# Nanobody mutations against a pyrophosphokinase

The target is 2-amino-4-hydroxy-6-hydroxymethyldihydropteridine pyrophosphokinase from Prevotellaceae.

Target sequence: MSKKRQLILALGTNHHRQENMRLAQAHLHDLLRDIEFSSSALTAAIGEFPGTYLNCVGRATTSLMLCELQTKFKAIEASCGDSREKREAGCIEMDIDILKYGEERLHEADWDRAYIQRLLIELYSR

Starting nanobody, numbered sequentially along the chain: QVQLVESGGGLVQAEGSLRLSCLVSGDISVILEMGWYRQAPGKQREFVARIRLNGSTAYADSVRGRFTISKDNSKKTLYLQMGSLQPEDTAVYYCRLEGFRIYWGQGTQVTVSS

Backbone model:
């Protein structure tokens, strides 16, 4: 029997924000049947990409390997219109980051960000 | 700053019971999830049980129906009630706290003799 692992995701977009968030969440539901999302929240840009971001976090379980997940998430980002050209121009149609896979923490700096913390508390309180 | 201290381990006969405790000390902003993990000699650390902020619980298949996880927020203590213990349950049991950081306890030995 395939091993099920806990998964925490962060989704962010600064372009076509509501539409891309809806589309990404729909694709993720198809891939991860038990996924639960926080509410979406607006934040100011952090780091090199300007503008206002719409963000959420999601929690699921998966039997997929980390590399398989990364490949599938890149495909979902692309289906939202993500490309290297757009990212270089500061346009983030969709960014799906893995924050936790099983017991492994990823993107450690993100766990210290206030908006991530607020959305995680919301998600775990449900 | 944050410390987890397990207690309640020991030697017990098969079919016996033990209750493990994990005391949380220090200043922590939020506890998203707490859980118990175990590691037998020569094996990987494995999940046993967890309890989330909202009180929901989950158990590994190997312990479901025999073990019960609970917490006492006023005492900042996590519990694992272990019943119907078998030699296969022999391991070091670790408390894990998931906040915005992950904390582990030092572990407590549980030995189940046949």
């Amino acid at each position: 029997m395939s091993k099920k692992r806990q998964l925490i995701l962060a989704l962010g977009t600064n372009h076509h924000r509501q539409e891309n968030m809806r589309l990404a969440q729909a694709h993720l539901h198809d891939l991860l049947r038990d996924i639960e999302f926080s509410s979406s929240a607006l934040t100011a840009a952090i780091g090199e990409f300007p503008g206002t971001y719409l963000n959420c976090v999601g929690r699921a379980t998966t039997s997929l390997m980390l590399c398989e997940l990364q490949t599938k998430f890149k495909a979902i980002e692309a289906s939202c219109g993500d490309s290297r050209e757009k990212r270089e121009a500061g346009c983030i149609e969709m960014d799906i980051d893995i924050l936790k896979y099983g017991e492994e923490r990823l993107h450690e700096a993100d766990w210290d960000r206030a908006y991530i913390q607020r959305l995680l508390i919301e998600l775990y309180s449900r | 700053q944050v410390q987890l201290v397990e207690s309640g381990g020991g030697l017990v006969q098969a079919e016996g019971s033990l209750r493990l405790s994990c005391l949380v000390s220090g200043d922590i902003s939020v506890i998203l999830e707490m859980g118990w993990y175990r590691q037998a000699p020569g094996k990987q650390r494995e999940f046993v049980a967890r309890i989330r902020l909202n009180g929901s619980t989950a158990y590994a298949d190997s312990v479901r129906g025999r073990f019960t996880i609970s917490k006492d927020n006023s005492k900042k203590t996590l519990y694992l009630q272990m019943g119907s213990l078998q030699p296969e349950d022999t391991a070091v049991y670790y408390c894990r706290l998931e906040g915005f950081r992950i904390y582990w306890g030092q572990g407590t030995q549980v030995t189940v003799s046949s």

Every structure and binding outcome here is a computed prediction, with no experimental measurement behind it.

## Candidate 1

Two CDR3 mutations, E to R at position 98 and G to K at position 99, give a large predicted loss against the parent, here the starting nanobody. Binder E98 forms salt bridges with target K100 and R105, while the binder's G99 backbone hydrogen-bonds to R105. The candidate has no reliable pose. Adding positive charges beside these basic residues plausibly causes repulsion, and the parent stays.

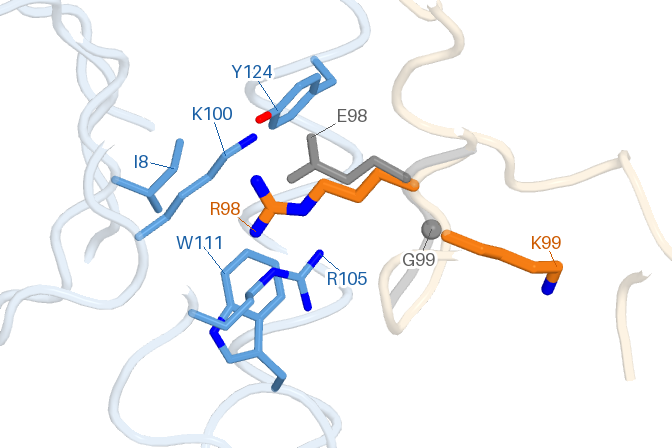
E to R at 98 and G to K at 99, laid onto the parent's pose near target K100 and R105, with old side chains gray, new ones orange and target residues blue. Here and below, any dashes link polar atoms that lie close in one sampled model; some don't hold up in repeat predictions, and the text doesn't count them.

## Candidate 2

Changing L to F at position 32 in CDR1 is predicted to destabilize the complex. The leucine rests against target I121 and Y124, and with phenylalanine the binder cannot be placed with confidence. A rigid ring may fit this hydrophobic patch poorly, so L32 is retained.

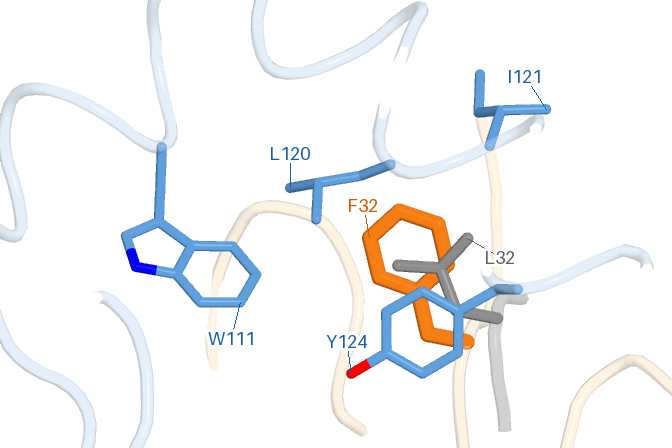
L to F at 32, with target W111, L120, I121 and Y124.

## Candidate 3

With F to H at position 100 in CDR3, the candidate scores far below the parent. Binder F100 lies against target Q117 and I121, and its backbone hydrogen-bonds to target R105. Histidine leaves the pose uncertain, perhaps because its smaller, polar ring is a poor replacement for a hydrophobic surface. F100 stays.

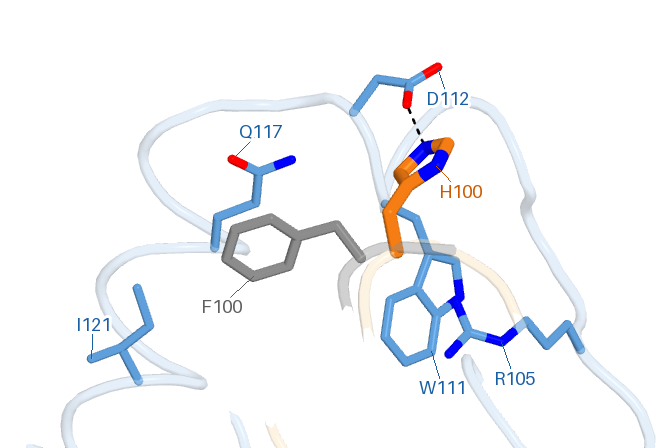
F to H at 100, with target R105, W111, Q117 and I121.

## Candidate 4

The mutation L to V at position 32 is computed to be strongly unfavorable and is dropped. No dependable pose emerges, and the shorter valine may fail to reach target I121 and Y124. With both a larger and a smaller side chain scoring below leucine, this site appears to select for shape as well as hydrophobicity.

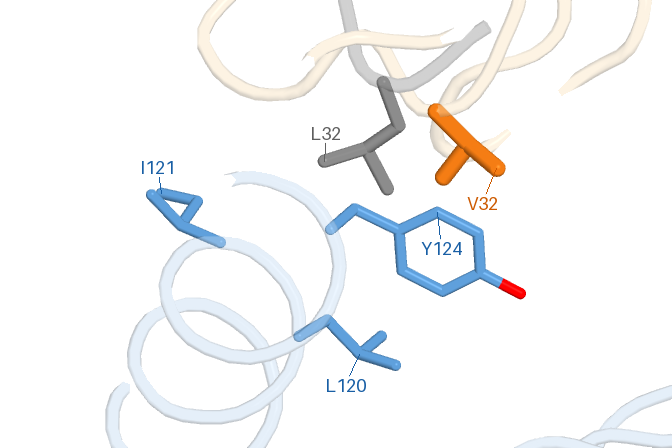
L to V at 32, with target L120, I121 and Y124.

## Candidate 5

Shortening E to D at position 33 in CDR1 leaves predicted binding essentially unchanged. The glutamate only grazes target Y124, and the aspartate grazes both Y124 and K100 of the target. Elsewhere, binder R50 meets target Q6 while binder R52 leaves Y124. Neither acid is much engaged in this pose, and the parent keeps E33.

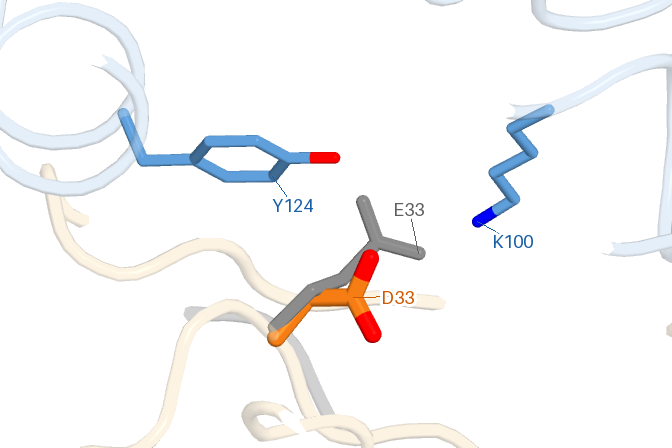
E to D at 33, with target K100 and Y124.

## Candidate 6

Pairing L to V at position 53 with I to T at position 102 brings a large predicted loss. In the parent, CDR2's L53 covers target Y124 and S125, and CDR3's I102 leans on target R105. The candidate's pose is unresolved. Both mutations remove hydrophobic surface, which may be the cost, though their shares cannot be separated. Neither is kept.

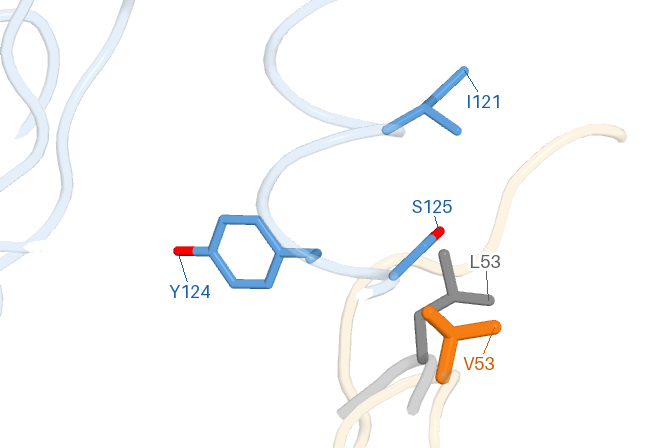
L to V at 53, with target I121, Y124 and S125.

## Candidate 7

Going from R to G at position 52 in CDR2 is predicted to stabilize the complex greatly. The arginine hydrogen-bonds to target Q6 and touches target Y124, but it also presses against the like-charged target R59. Glycine makes no lasting contact, while binder E33 gains a hydrogen bond to Q6 and binder R50 settles against it. Relief of repulsion and crowding probably outweighs the lost contacts. This candidate becomes the parent.

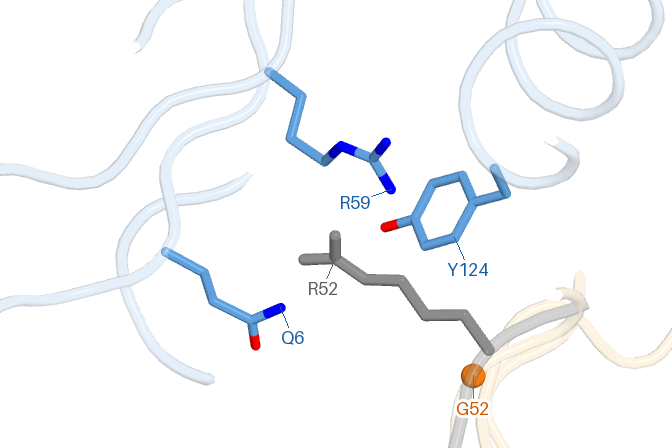
R to G at 52, with target Q6, R59 and Y124.

## Candidate 8

Together, G to W at position 52 and E to D at position 98 yield a predicted gain. Where glycine offered nothing, tryptophan hydrogen-bonds to target Q6 and lies against target Y124, although binder E33 loses its bond to Q6. Binder D98 preserves the salt bridges to target K100 and R105. The indole may help by filling space without adding charge, but neither mutation is tested alone. Both pass into the new parent.

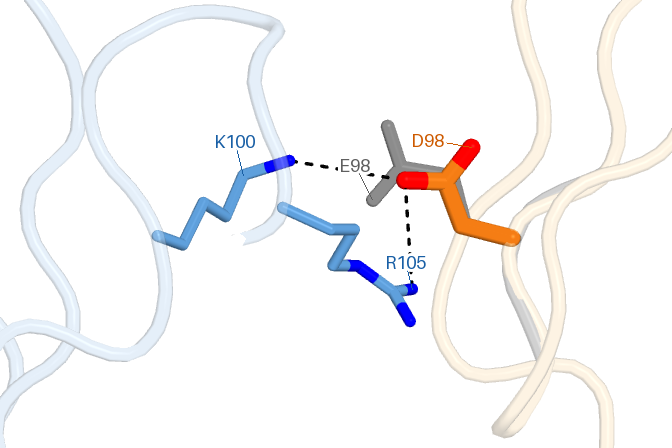
E to D at 98, with target K100 and R105.

## Candidate 9

A candidate carrying R to N at position 96 and D to G at position 98 scores far below the parent and is set aside. Binder R96, though near the like-charged target K100, forms a salt bridge with target E103 and hydrogen-bonds to its backbone. Binder D98 pairs with target K100 and R105. No reliable pose remains, plausibly because CDR3 loses its charge pairing on both sides at once.

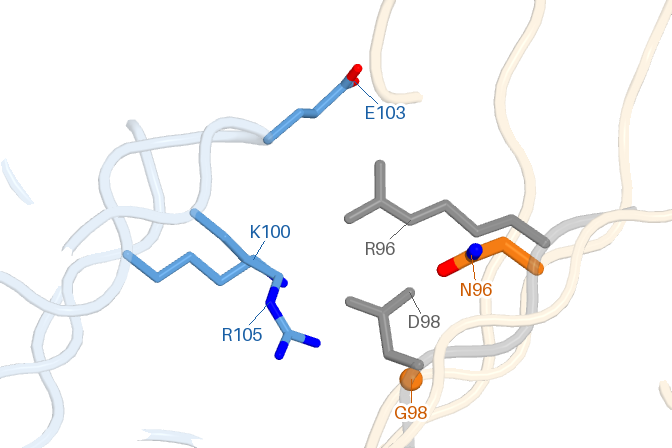
R to N at 96 and D to G at 98, with target K100, E103 and R105.

## Candidate 10

The combination of L to I at position 53 and I to V at position 102 is computed to be about neutral. Binder I53 holds target Y124 but releases S125, and binder V102 still leans on target R105. Binder R96 gains packing with target E103 while nearing the positive R105. Conservative hydrophobic swaps seem tolerated here, but the parent is unchanged.

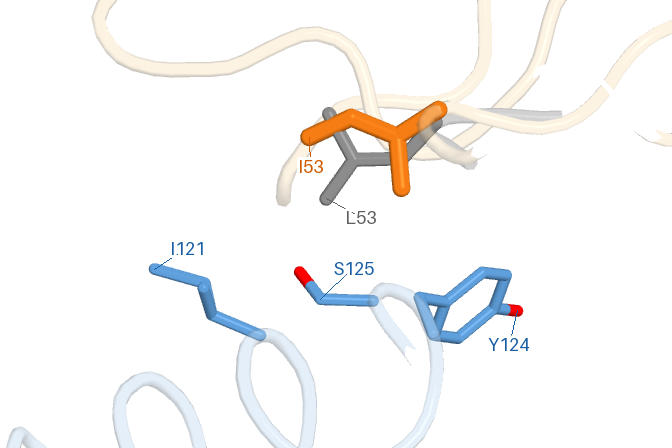
L to I at 53, with target I121, Y124 and S125.

## Candidate 11

Mutating W to I at position 52 and G to A at position 99 is predicted to destabilize the complex. Isoleucine keeps the contact with target Y124 but cannot hydrogen-bond to target Q6. Binder A99 lacks glycine's backbone bond to target R105, and binder D98 loses its salt bridge to target K100. New packing of binder L32 on target L120 and binder L53 on target I121 apparently fails to repay these polar losses. The parent stands.

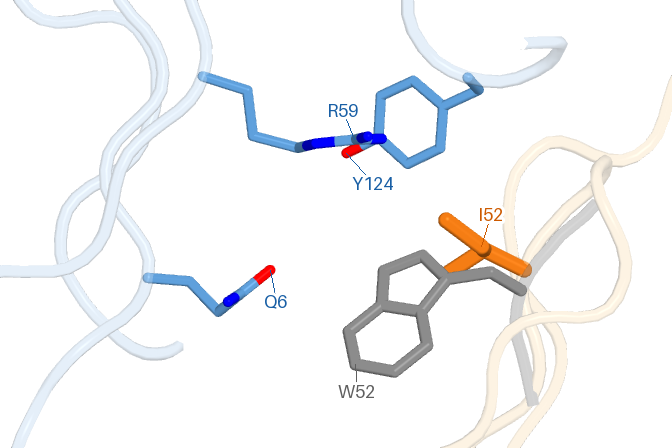
W to I at 52, with target Q6, R59 and Y124.

## Candidate 12

The pair R to V at position 50 and G to S at position 99 is computed to be favorable. Valine gives up the arginine's contact with target Q6 and its salt bridge to target E103, while serine keeps the backbone bond to target R105.

The binder shifts. Its V30 reaches target Y124, and its L32 gains a backbone bond to target Q6 and packs against target I8. In CDR2, W52 leaves target Y124, L53 leaves target S125, and N54 loses its bond to the target R126 backbone. Removing the long arginine may let CDR1 seat more closely, though neither mutation can be credited separately. This is the new parent.

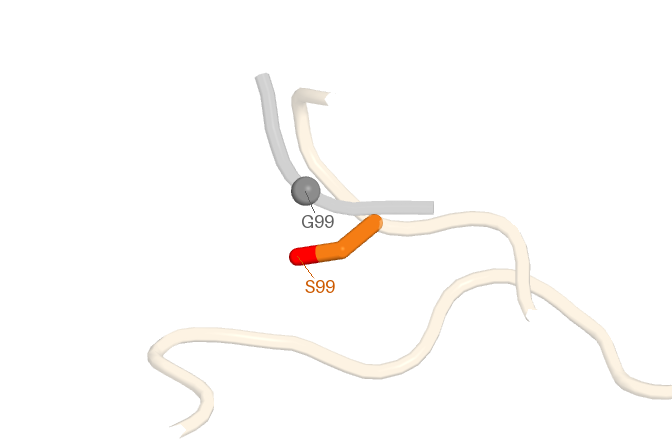
G to S at 99, with no target residue near enough to be drawn.

## Candidate 13

Introducing R to Y at position 101 and I to N at position 102 produces a large predicted loss. Binder R101 only brushes target R105, whereas binder I102 rests against it. The candidate cannot be positioned reliably. A polar residue at 102 may suit the arginine's aliphatic stem poorly, consistent with the threonine and valine candidates, although each carries a second mutation. Both parent residues stay.

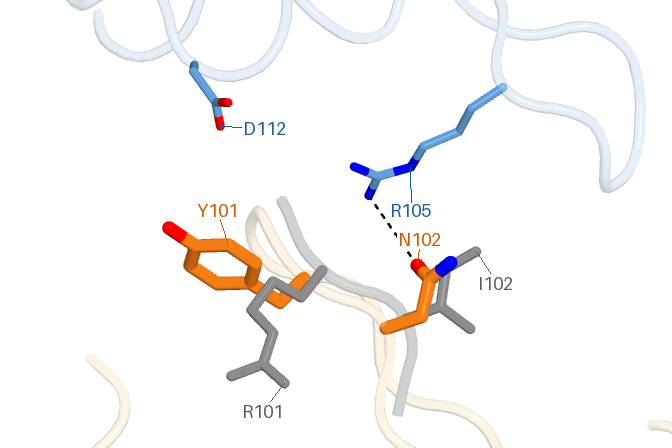
R to Y at 101 and I to N at 102, with target R105 and D112.

## Candidate 14

Combining W to Q at position 52 with F to Y at position 100 is predicted to destabilize the complex severely. Binder W52 now spans target K4, R5, Q6 and T61, whereas glutamine hydrogen-bonds to target R59 and touches Y124. Tyrosine retains phenylalanine's backbone bond to target R105 and its contact with Q117, but loses target W111, L120 and I121.

The pose moves, returning binder N54 to target S125 and R126 while undoing CDR1's recent gains. Lost packing at both mutated sites is a likely cause, and the parent is kept.

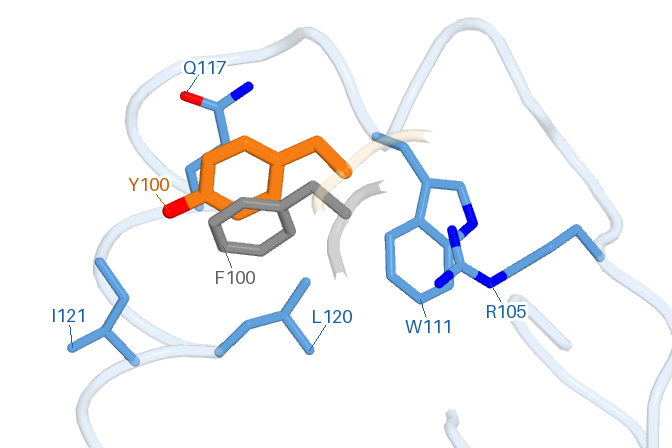
F to Y at 100, with target R105, W111, Q117, L120 and I121.

## Candidate 15

On its own, W to E at position 52 scores far below the parent. Of tryptophan's contacts with target K4, R5, Q6 and T61, glutamate keeps only Q6, and binder E33 loses its hydrogen bond to that residue. Despite the basic neighbors, no salt bridge appears. Broad packing seems to matter more than opposite charge in this pose, so W52 remains.

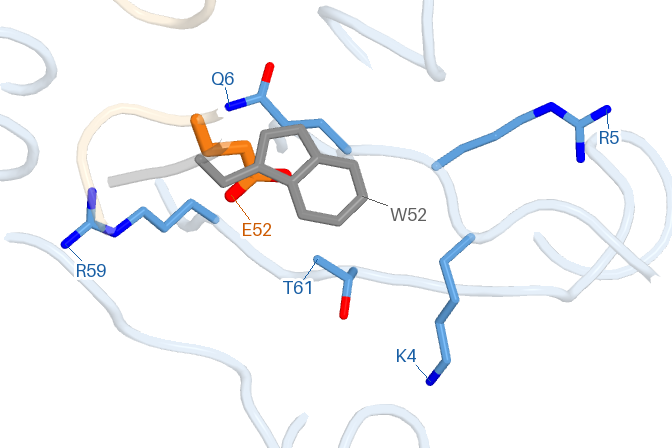
W to E at 52, with target K4, R5, Q6, R59 and T61.

## Candidate 16

Changing V to I at position 30 and F to M at position 100 is computed to be highly unfavorable. Isoleucine touches target I121 and Y124 just as valine does, and methionine keeps phenylalanine's contacts except target W111. Binder S29 gains target I121, but binder L32 and E33 lose their bonds to target Q6, and E33 no longer packs against target K100. Either mutation could be unsettling CDR1, and neither is adopted.

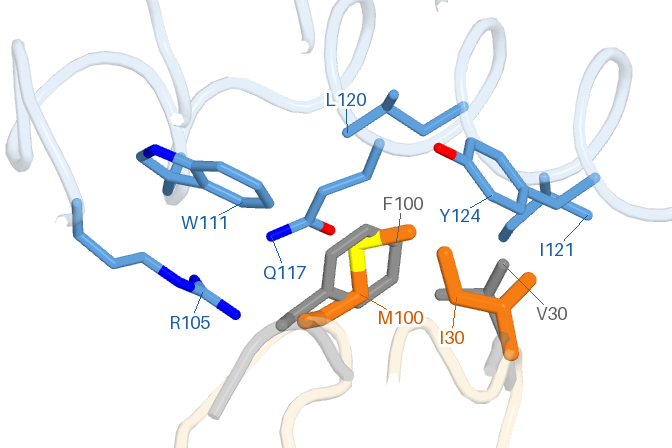
V to I at 30 and F to M at 100, with target W111, Q117, L120, I121 and Y124.

## What the target favors

Candidate 12 is the best design, with a confidently modelled interface and a large predicted gain over the start. It carries R to V at 50, R to W at 52, E to D at 98 and G to S at 99.

Final sequence: QVQLVESGGGLVQAEGSLRLSCLVSGDISVILEMGWYRQAPGKQREFVAVIWLNGSTAYADSVRGRFTISKDNSKKTLYLQMGSLQPEDTAVYYCRLDSFRIYWGQGTQVTVSS

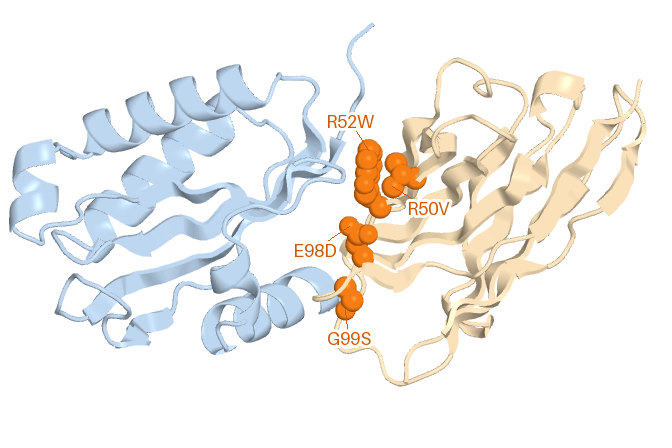
The final complex, with the target pale blue, the binder pale orange and side chains that differ from the start as orange spheres.

The predictions favor closely fitted hydrophobic side chains against target W111 and the helix bearing L120, I121 and Y124. Binder L32 and F100 carry this patch, supported by V30 and L53. At binder position 102, isoleucine or valine suits target R105.

They also favor matched charges: an acid at binder position 98 for target K100 and R105, binder E33 for K100, and binder R96 and Y37 engaging target E103. Target Q6 takes hydrogen bonds from binder E33 and the L32 backbone. Tryptophan at binder position 52 covers the strand around Q6, best alongside V50 and S99.

The modelled outcomes argue against arginine or glutamate at binder position 52, phenylalanine or valine at 32, and histidine at 100. Less directly, since the evidence comes from paired mutations, they discourage other replacements for F100, polar residues at 102, positive charge at 98 and 99, and stripping the charges from 96 and 98.